Shaping a nanobody against FliT

The target was the flagellar protein FliT from Aneurinibacillus aneurinilyticus, possibly a single domain of it. Its binding site lay across helices, with exposed hydrophobic side chains bordered by acidic and basic ones. All structures here were modeled, and the effects on binding are computed estimates that no experiment has tested.

Target sequence: MNDHVDKKQLLLSMKEETSAQLHAVHAENVDEFLHRVEKCERITKLIDQLDSMGNKSEPAEEKEIKHIIKDILELREQITPLLEPLREKLRQRSVIERKQTIIHQGYGEEDTYHPSIFFDKKN

Starting nanobody: QVQLQESGGGLVQPGGSLRLSCAASGDISSIRAMGWYRQAPGHQRELVAVKLRLNYDKYTESVKGRFTISRDNARKMVYLQMNSLKPEDTAVYYCNASTDMFFGSGLDGYDYWGQGTQVTVSS

Backbone model:
């Protein structure tokens, strides 16, 4: 039997994964935090797919969805101020990766852009 | 690649109103949230208002009831109606667009920023 996957269920899963992110941040567990970020990215893509299919939400479901979004936003507000210790650990890991790249670059090639959610900044 | 252009800033007396506009152009299909931040001299940039793709609006406490964020999807515009302006609202206001479904996290996507528009509330 196929699981019935709808937007509300995906957002509930997002809330669970965001809670896990908060726990990982408190523990300064970078690997667990990144694992949960990846899960949230996959959930986001599934929600995009549902929206592109043009489904409609019932008014009562819309109220429940807004409540779940509010809960997720509150969790993210708690995560954000705790990110600085993780950013420093990630910065240090990025420096190590850069040194390893230089060592392996015996063949001399163009620098590649490395998009990272932790270094996506403006100003 | 997304370009954001703000307009509508200026000088206004206390109690006055301004409407800020932000036009989005370029590869905008990935945008999931748009909003406004502000930065006063000597302070960190702070969230003012955000509109999520899911029709969820969030406001910082100091502007609730006075500011209203809105969206014109056909024109790819986001507006911030600012009423009952106070001297403490004086700041550079920045439009932000995010590929993150929950705006402002910086964890799950990329942010785009406008150049900013000055709002000055003074006698």
């Amino acid at each position: 039997m196929n699981d019935h996957v709808d937007k509300k269920q995906l957002l509930l899963s997002m809330k669970e994964e965001t809670s896990a992110q908060l726990h990982a941040v408190h523990a300064e567990n970078v690997d667990e935090f990144l694992h949960r970020v990846e899960k949230c990215e996959r959930i986001t893509k599934l929600i995009d797919q549902l929206d592109s299919m043009g489904n409609k939400s019932e008014p009562a479901e819309e109220k429940e969805i807004k409540h779940i979004i509010k809960d997720i936003l509150e969790l993210r507000e708690q995560i954000t101020p705790l990110l600085e210790p993780l950013r420093e650990k990630l910065r240090q890991r990025s420096v190590i990766e850069r040194k390893q790249t230089i060592i392996h670059q015996g063949y001399g090639e163009e620098d590649t852009y490395h998009p990272s959610i932790f270094f996506d900044k403006k100003n | 690649q997304v370009q954001l252009q703000e307009s509508g800033g200026g000088l206004v007396q206390p109690g006055g109103s301004l409407r800020l506009s932000c036009a989005a152009s370029g590869d905008i299909s990935s945008i999931r949230a748009m909003g406004w931040y502000r930065q006063a001299p000597g302070h960190q940039r702070e969230l003012v208002a955000v509109k999520l793709r899911l029709n969820y609006d969030k406001y910082t406490e100091s502007v609730k009831g006075r500011f209203t964020i809105s969206r014109d999807n056909a024109r790819k515009m986001v507006y911030l109606q600012m009423n009952s302006l106070k001297p403490e609202d004086t700041a550079v206001y920045y439009c932000n667009a995010s590929t993150d479904m929950f705006f402002g996290s910086g964890l799950d996507g990329y942010d785009y920023w406008g150049q900013g528009t000055q709002v000055t509330v003074s006698s």

Numbering runs sequentially along each chain and follows no antibody scheme. At the start, the binder's CDR3 laid F102 against target M14, I69, I72, L73 and R76, while CDR2 placed Y56 on target K66, I69, K70 and L73. Salt bridges joined binder R32 to target D48, binder R53 to target D48 and D51, binder K58 to target E77, and binder D100 to target R76. Each candidate carried binder mutations made on the baseline, the best design up to that point.

F to L at position 102 with L to Q at 107, both in CDR3, made predicted binding much weaker. No reliable pose emerged. F102 had covered a broad hydrophobic patch, and L107 had rested on target F33, L83 and F118. A smaller side chain at one site and a polar one at the other could each have cost nonpolar contact.

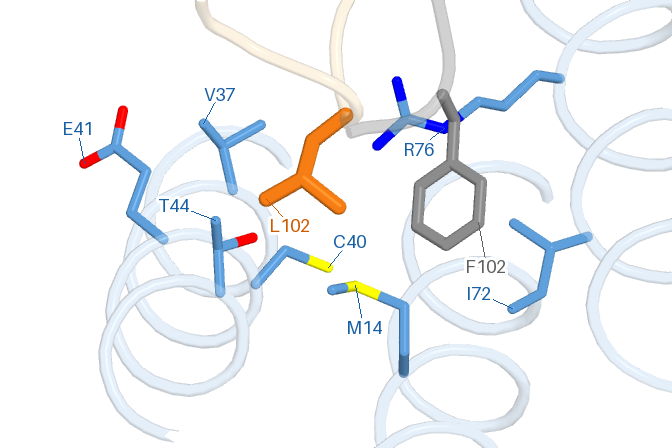
F to L at 102, overlaid on the earlier pose near target M14, I72 and R76, with the old side chain gray, the new one orange and target residues blue. Throughout, dashed lines are the polar contacts of just the one model drawn; the text goes by what most predictions agree on, which may be fewer bonds.

The R to G change at position 32, in CDR1, hurt predicted binding. The arginine had leaned on target T44 and paired with D48. Glycine can do neither, which probably explains why the model found no convincing placement.

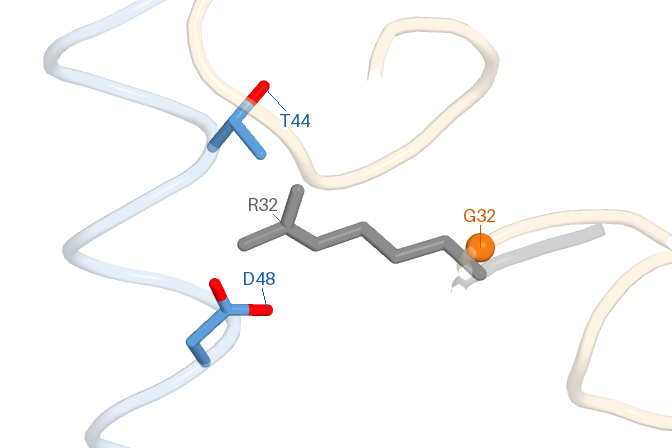
R to G at 32, overlaid on the earlier pose beside target T44 and D48.

Introduced together, I to T at position 28 in CDR1 and G to P at 106 in CDR3 gave a greatly improved predicted affinity. Neither original residue had held a steady contact. T28 now grazed target S116 and F119, and P106 sat on target F33. Binder R53 also reached target F118, while binder L107 traded target L83 for L34. Proline may have stiffened the loop as well as adding contact, though the two mutations were never separated. Both entered the baseline.

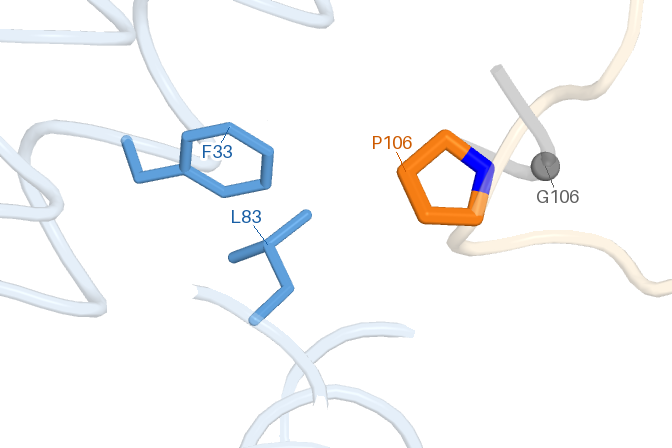
G to P at 106 near target F33 and L83, with the old binder overlaid on the new pose.

P to L at position 106 made modeled binding stronger and was carried forward. Proline had met only target F33, whereas leucine extended to R76 and L83 too, and binder D108 gained a salt bridge to target R91. The longer, branched side chain seemed to fill this largely greasy space better.

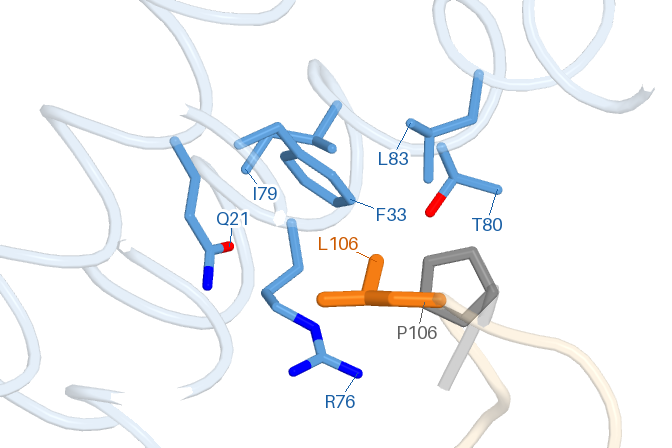
P to L at 106 among target F33, R76, I79 and L83.

Changing S to N at position 30 in CDR1 and Y to R at 110 in CDR3 helped predicted binding. Position 30 had no stable contact either way. The tyrosine had hydrogen-bonded to target E41 and lain against it and K99; arginine formed a salt bridge with E41 instead. Binder S105 also gained a backbone hydrogen bond to target R87. Charge pairing was the likelier contributor, although it was not isolated, and both mutations were kept.

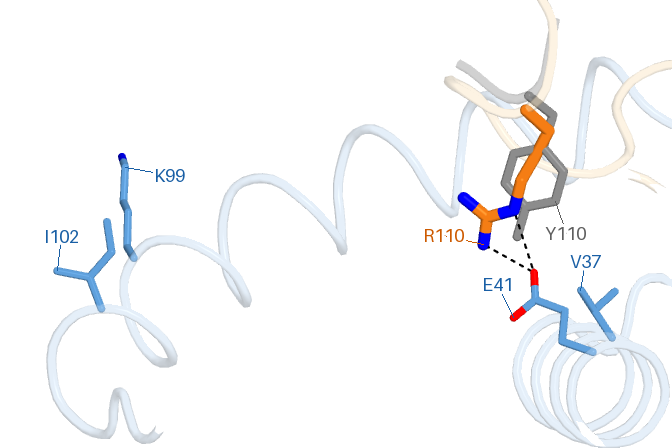
Y to R at 110 beside target V37, E41 and K99.

In CDR3, M to L at position 101, G to F at 104 and S to P at 105 together improved the computed affinity. L101 kept methionine's contacts with target T44 and I47. Where glycine had only brushed target R76, F104 lay across L73, R76 and E77 and made a backbone hydrogen bond to R76. P105 gave up the bond to target R87 and just skimmed L83. Binder F103 lost its backbone bond to target R76, and binder L106 left target L83. The added aromatic surface plausibly outweighed these losses, and all three mutations joined the baseline.

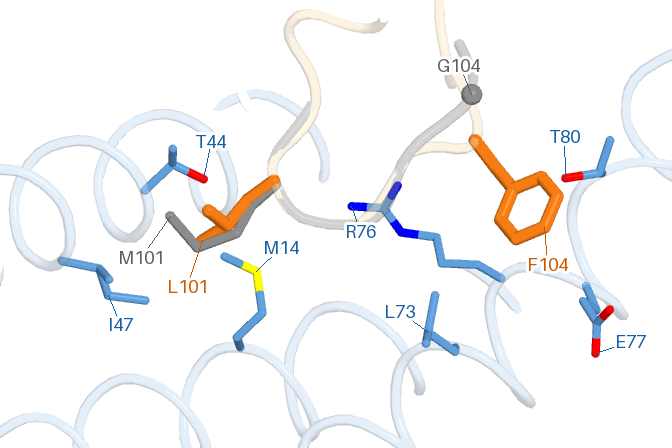
M to L at 101 and G to F at 104, with target T44, I47, L73, R76 and E77.

D to P at position 100 with D to Y at 108, both in CDR3, made predicted binding far weaker and left no dependable pose. D108 had by then been only lightly touching target R87 and R91, but D100 had paired with target R76. Proline removed that charge and restricted the backbone, so it was the more obvious suspect.

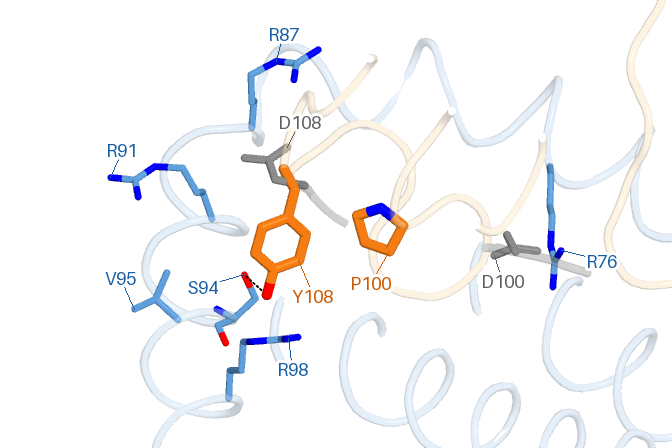
D to P at 100 and D to Y at 108, near target R76, R87 and R91.

The combination of Y to V at position 56 and L to F at 106 hurt modeled binding badly. Valine retained only target I69 from the tyrosine's broad footprint. F106 lay on target R87, away from leucine's place on F33, V37 and R76. Binder F104 moved onto target F33 and L83, losing L73 and its bond to R76. The loop appeared to have shifted, perhaps because the new ring fitted poorly.

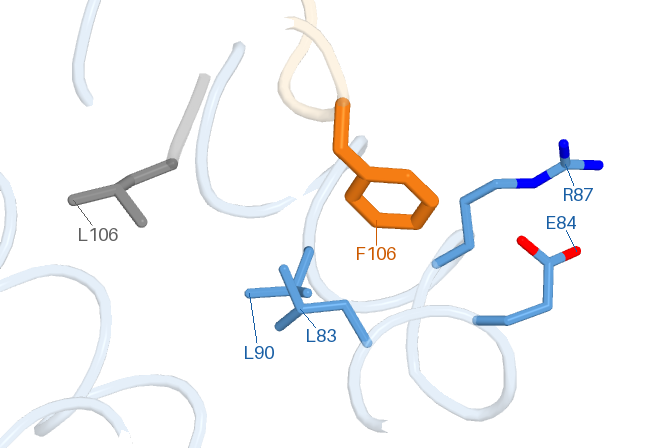
L to F at 106 near target L83, R87 and L90, with the old binder overlaid on the new pose.

With D to T at position 100 and F to L at 102, predicted affinity was severely compromised. The pose was too uncertain to read. Threonine could not replace the salt bridge to target R76, and leucine, though hydrophobic, presumably covered less of the patch between target M14 and L73.

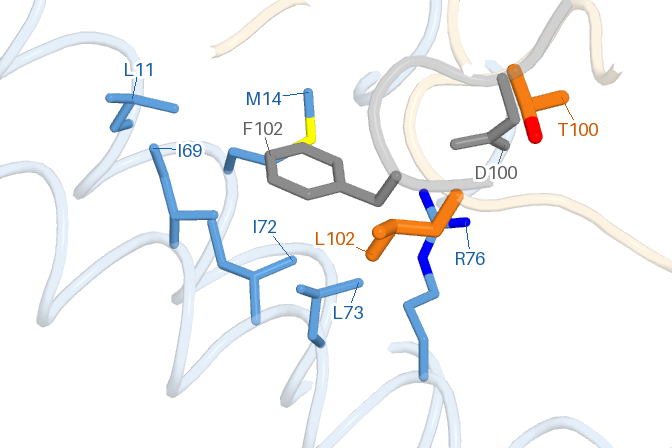
D to T at 100 and F to L at 102, overlaid on the earlier pose with target M14, I69, L73 and R76.

R to Q at position 32, K to T at 58 in CDR2 and L to M at 106 made computed binding much weaker. Q32 escaped the arginine's proximity to target K45, a like charge, but left T44 and offered D48 only a hydrogen bond. T58 touched target L73 in place of pairing with E77, and M106 kept only target F33. Binder F104 slid from target L73 to I79. The lost salt bridges and thinner packing could both have mattered.

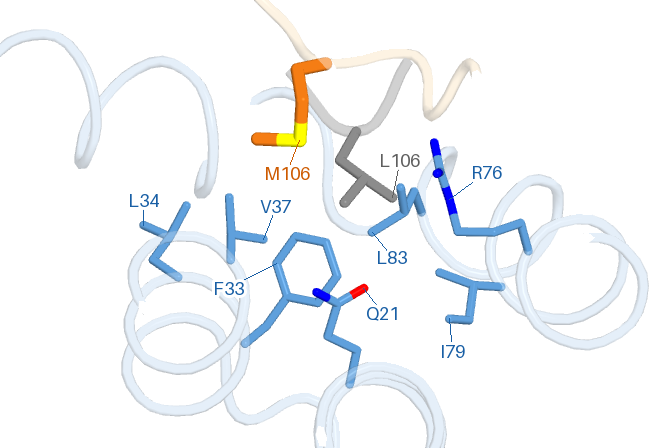
L to M at 106 among target F33, V37, R76 and L83.

The N to D change at position 55, in CDR2, was about neutral for predicted binding. A glancing contact with target K66 became a backbone hydrogen bond, and binder D108 paired with target R87. The contacts did not explain why these gains brought no clear benefit, and the baseline kept asparagine.

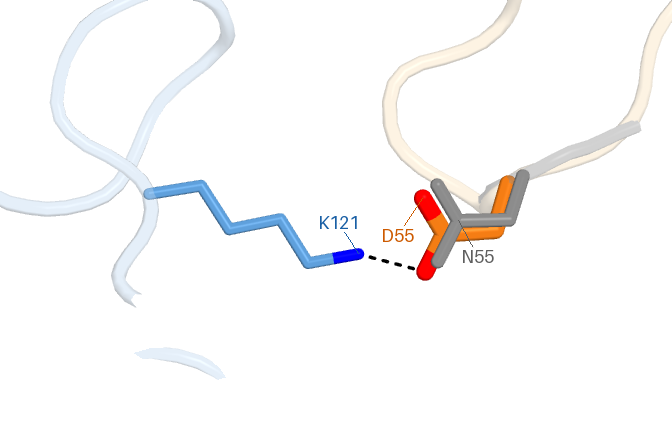
N to D at 55 with target K121.

Introduced into CDR2, L to W at position 52 and K to R at 58 sharply lowered the expected affinity. Leucine had scarcely met target I69 and L73, and tryptophan pressed on I69. R58 kept the positive charge, yet lay on target L73 without bridging to E77. Binder Y56 lost target K70, and binder F104 lost target L73 and its bond to R76. The extra bulk may have displaced these neighbors.

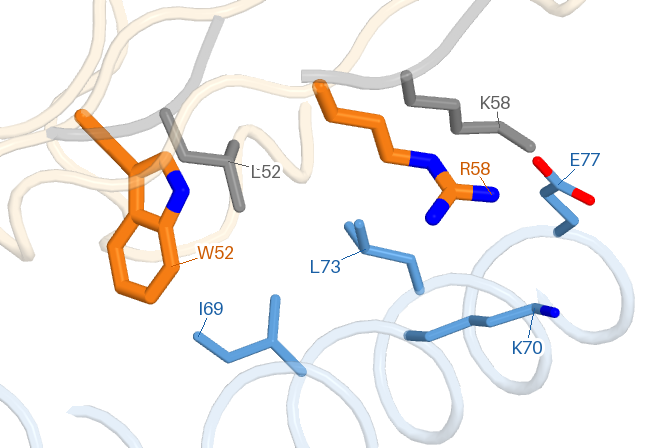
L to W at 52 and K to R at 58, beside target I69, K70, L73 and E77.

F to G at position 102 with L to Y at 107 made predicted binding far weaker, with no trustworthy pose. Glycine would leave the hydrophobic patch around target I69 and I72 bare, while tyrosine put a larger ring where leucine had met target V37. Losing F102 seemed the greater disturbance.

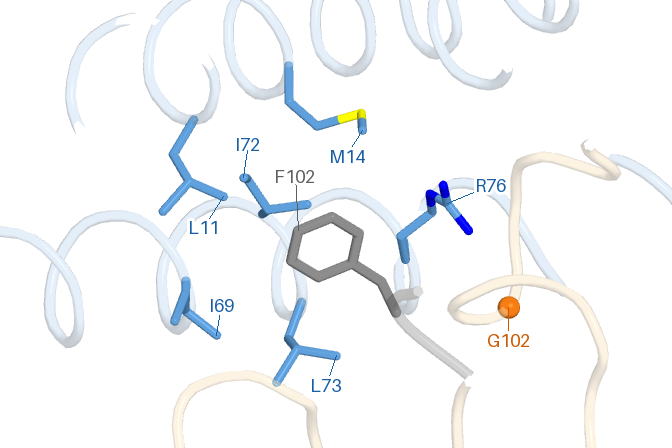
F to G at 102, overlaid on the earlier pose among target M14, I69, I72 and L73.

Changing D to A at position 100, L to N at 106 and L to I at 107 greatly hurt modeled binding. None of the new residues held a steady contact, so their predecessors' links to target R76, F33 and V37 were gone. Binder F104 drifted to target F33, giving up L73 and its bond to R76. The loop had apparently lost much of its hold.

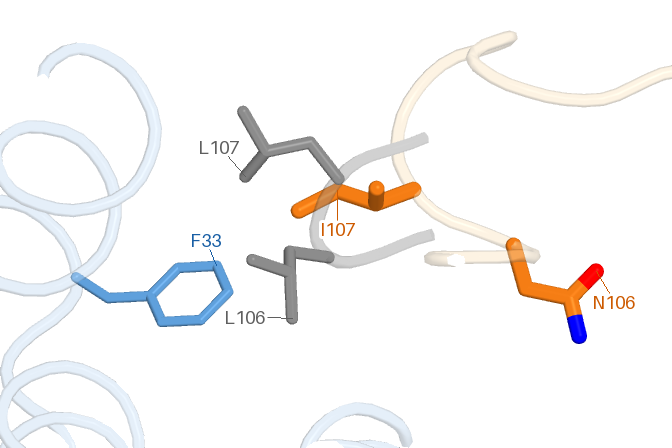
L to N at 106 and L to I at 107 near target F33, with the old binder overlaid on the new pose.

D to L at position 100, with L back to M at 101, gave a heavily compromised predicted affinity. Methionine still met target T44 and I47, but L100 lay on target V37 and E41 with no salt bridge to R76. Binder F104 again lost target L73 and its bond to R76, and binder L106 left target F33. New packing by binder K58, F103 and L107 did not compensate, suggesting that the aspartate helped position the loop.

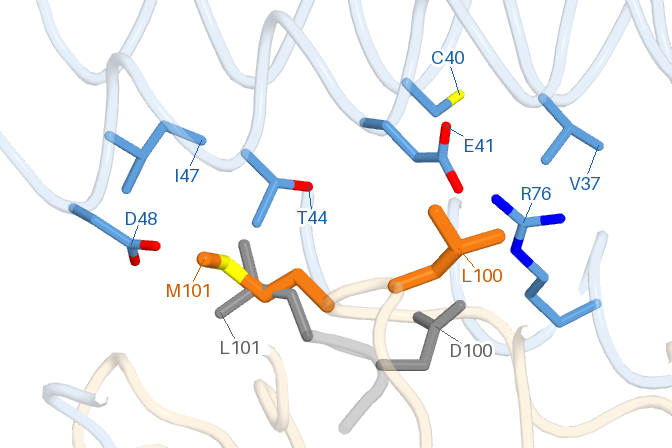
D to L at 100 and L to M at 101, with target V37, E41, T44, I47 and R76.

L to V at position 52 and R to N at 53, in CDR2, made computed binding much weaker, and no clear pose was found. L52 had made little contact, whereas R53 had bridged to target D48 and D51. A short, neutral asparagine was probably a poor match for that acidic pair.

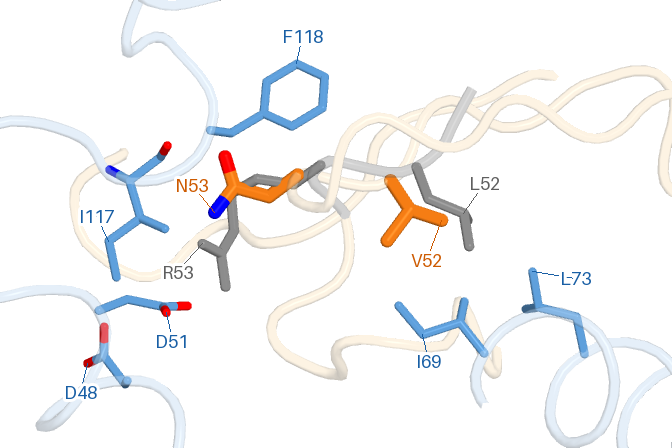
L to V at 52 and R to N at 53, overlaid on the earlier pose near target D48, D51, I69 and L73.

The pairing of L to I at position 101 with F to D at 102 hurt predicted binding severely and yielded no credible pose. Isoleucine was a modest change beside target T44 and I47. Aspartate, however, brought a charge to the nonpolar surface of target M14, I69 and I72, where burial would probably be costly.

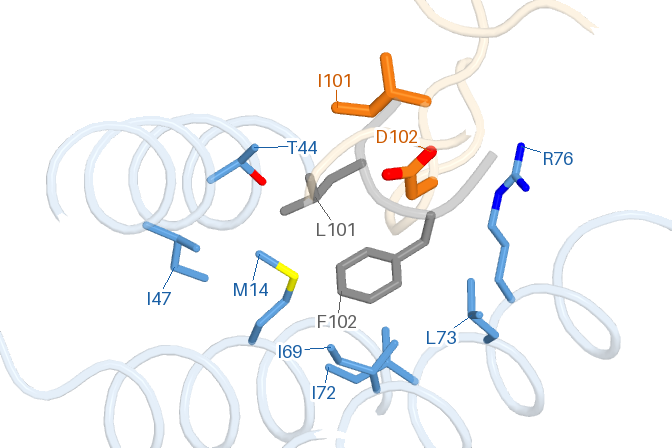
L to I at 101 and F to D at 102, overlaid on the earlier pose with target M14, T44, I47 and I72.

Introduced alone, L to Q at position 106 greatly reduced the predicted affinity. Glutamine kept target R76 but lost F33 and V37. Binder L107 moved from target V37 to F33, and binder R110 lost its salt bridge to target E41. Since glutamine is roughly leucine's size, polarity was the likely problem.

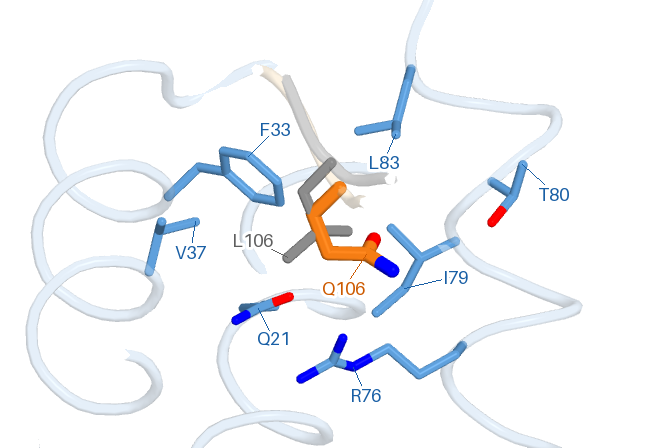
L to Q at 106 among target F33, V37, R76 and L83.

The best design overall therefore carried T28, N30, L101, F104, P105, L106 and R110. It had a confidently modeled interface and was predicted to bind far better than the starting nanobody.

Final nanobody: QVQLQESGGGLVQPGGSLRLSCAASGDTSNIRAMGWYRQAPGHQRELVAVKLRLNYDKYTESVKGRFTISRDNARKMVYLQMNSLKPEDTAVYYCNASTDLFFFPLLDGRDYWGQGTQVTVSS

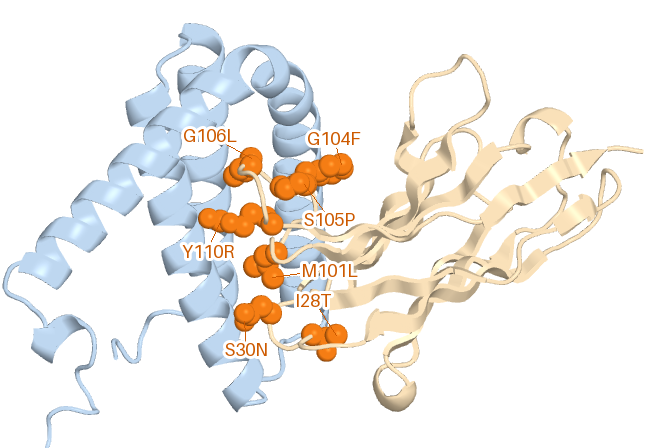
The final complex, with the target pale blue, the binder pale orange and side chains changed from the start as orange spheres.

For this target, the predictions favor a hydrophobic CDR3 surrounded by matched charges. They favor binder F102 on the patch formed by target M14, I69, I72 and L73, binder F104 across target L73, R76 and E77, and binder Y56 along target K66 to L73. Leucine suits binder position 101 against target T44 and I47, and positions 106 and 107 near target F33 and V37. Around these, the models favor binder D100 facing target R76, with binder R32 and R53 toward target D48 and D51, binder K58 toward target E77 and binder R110 toward target E41.

The predictions argue against shrinking the aromatics, making position 106 polar, crowding CDR2 or removing the salt bridges. The evidence is most direct for R32 and L106, which were changed singly; the other preferences are inferred from contacts and from mutations made in combination.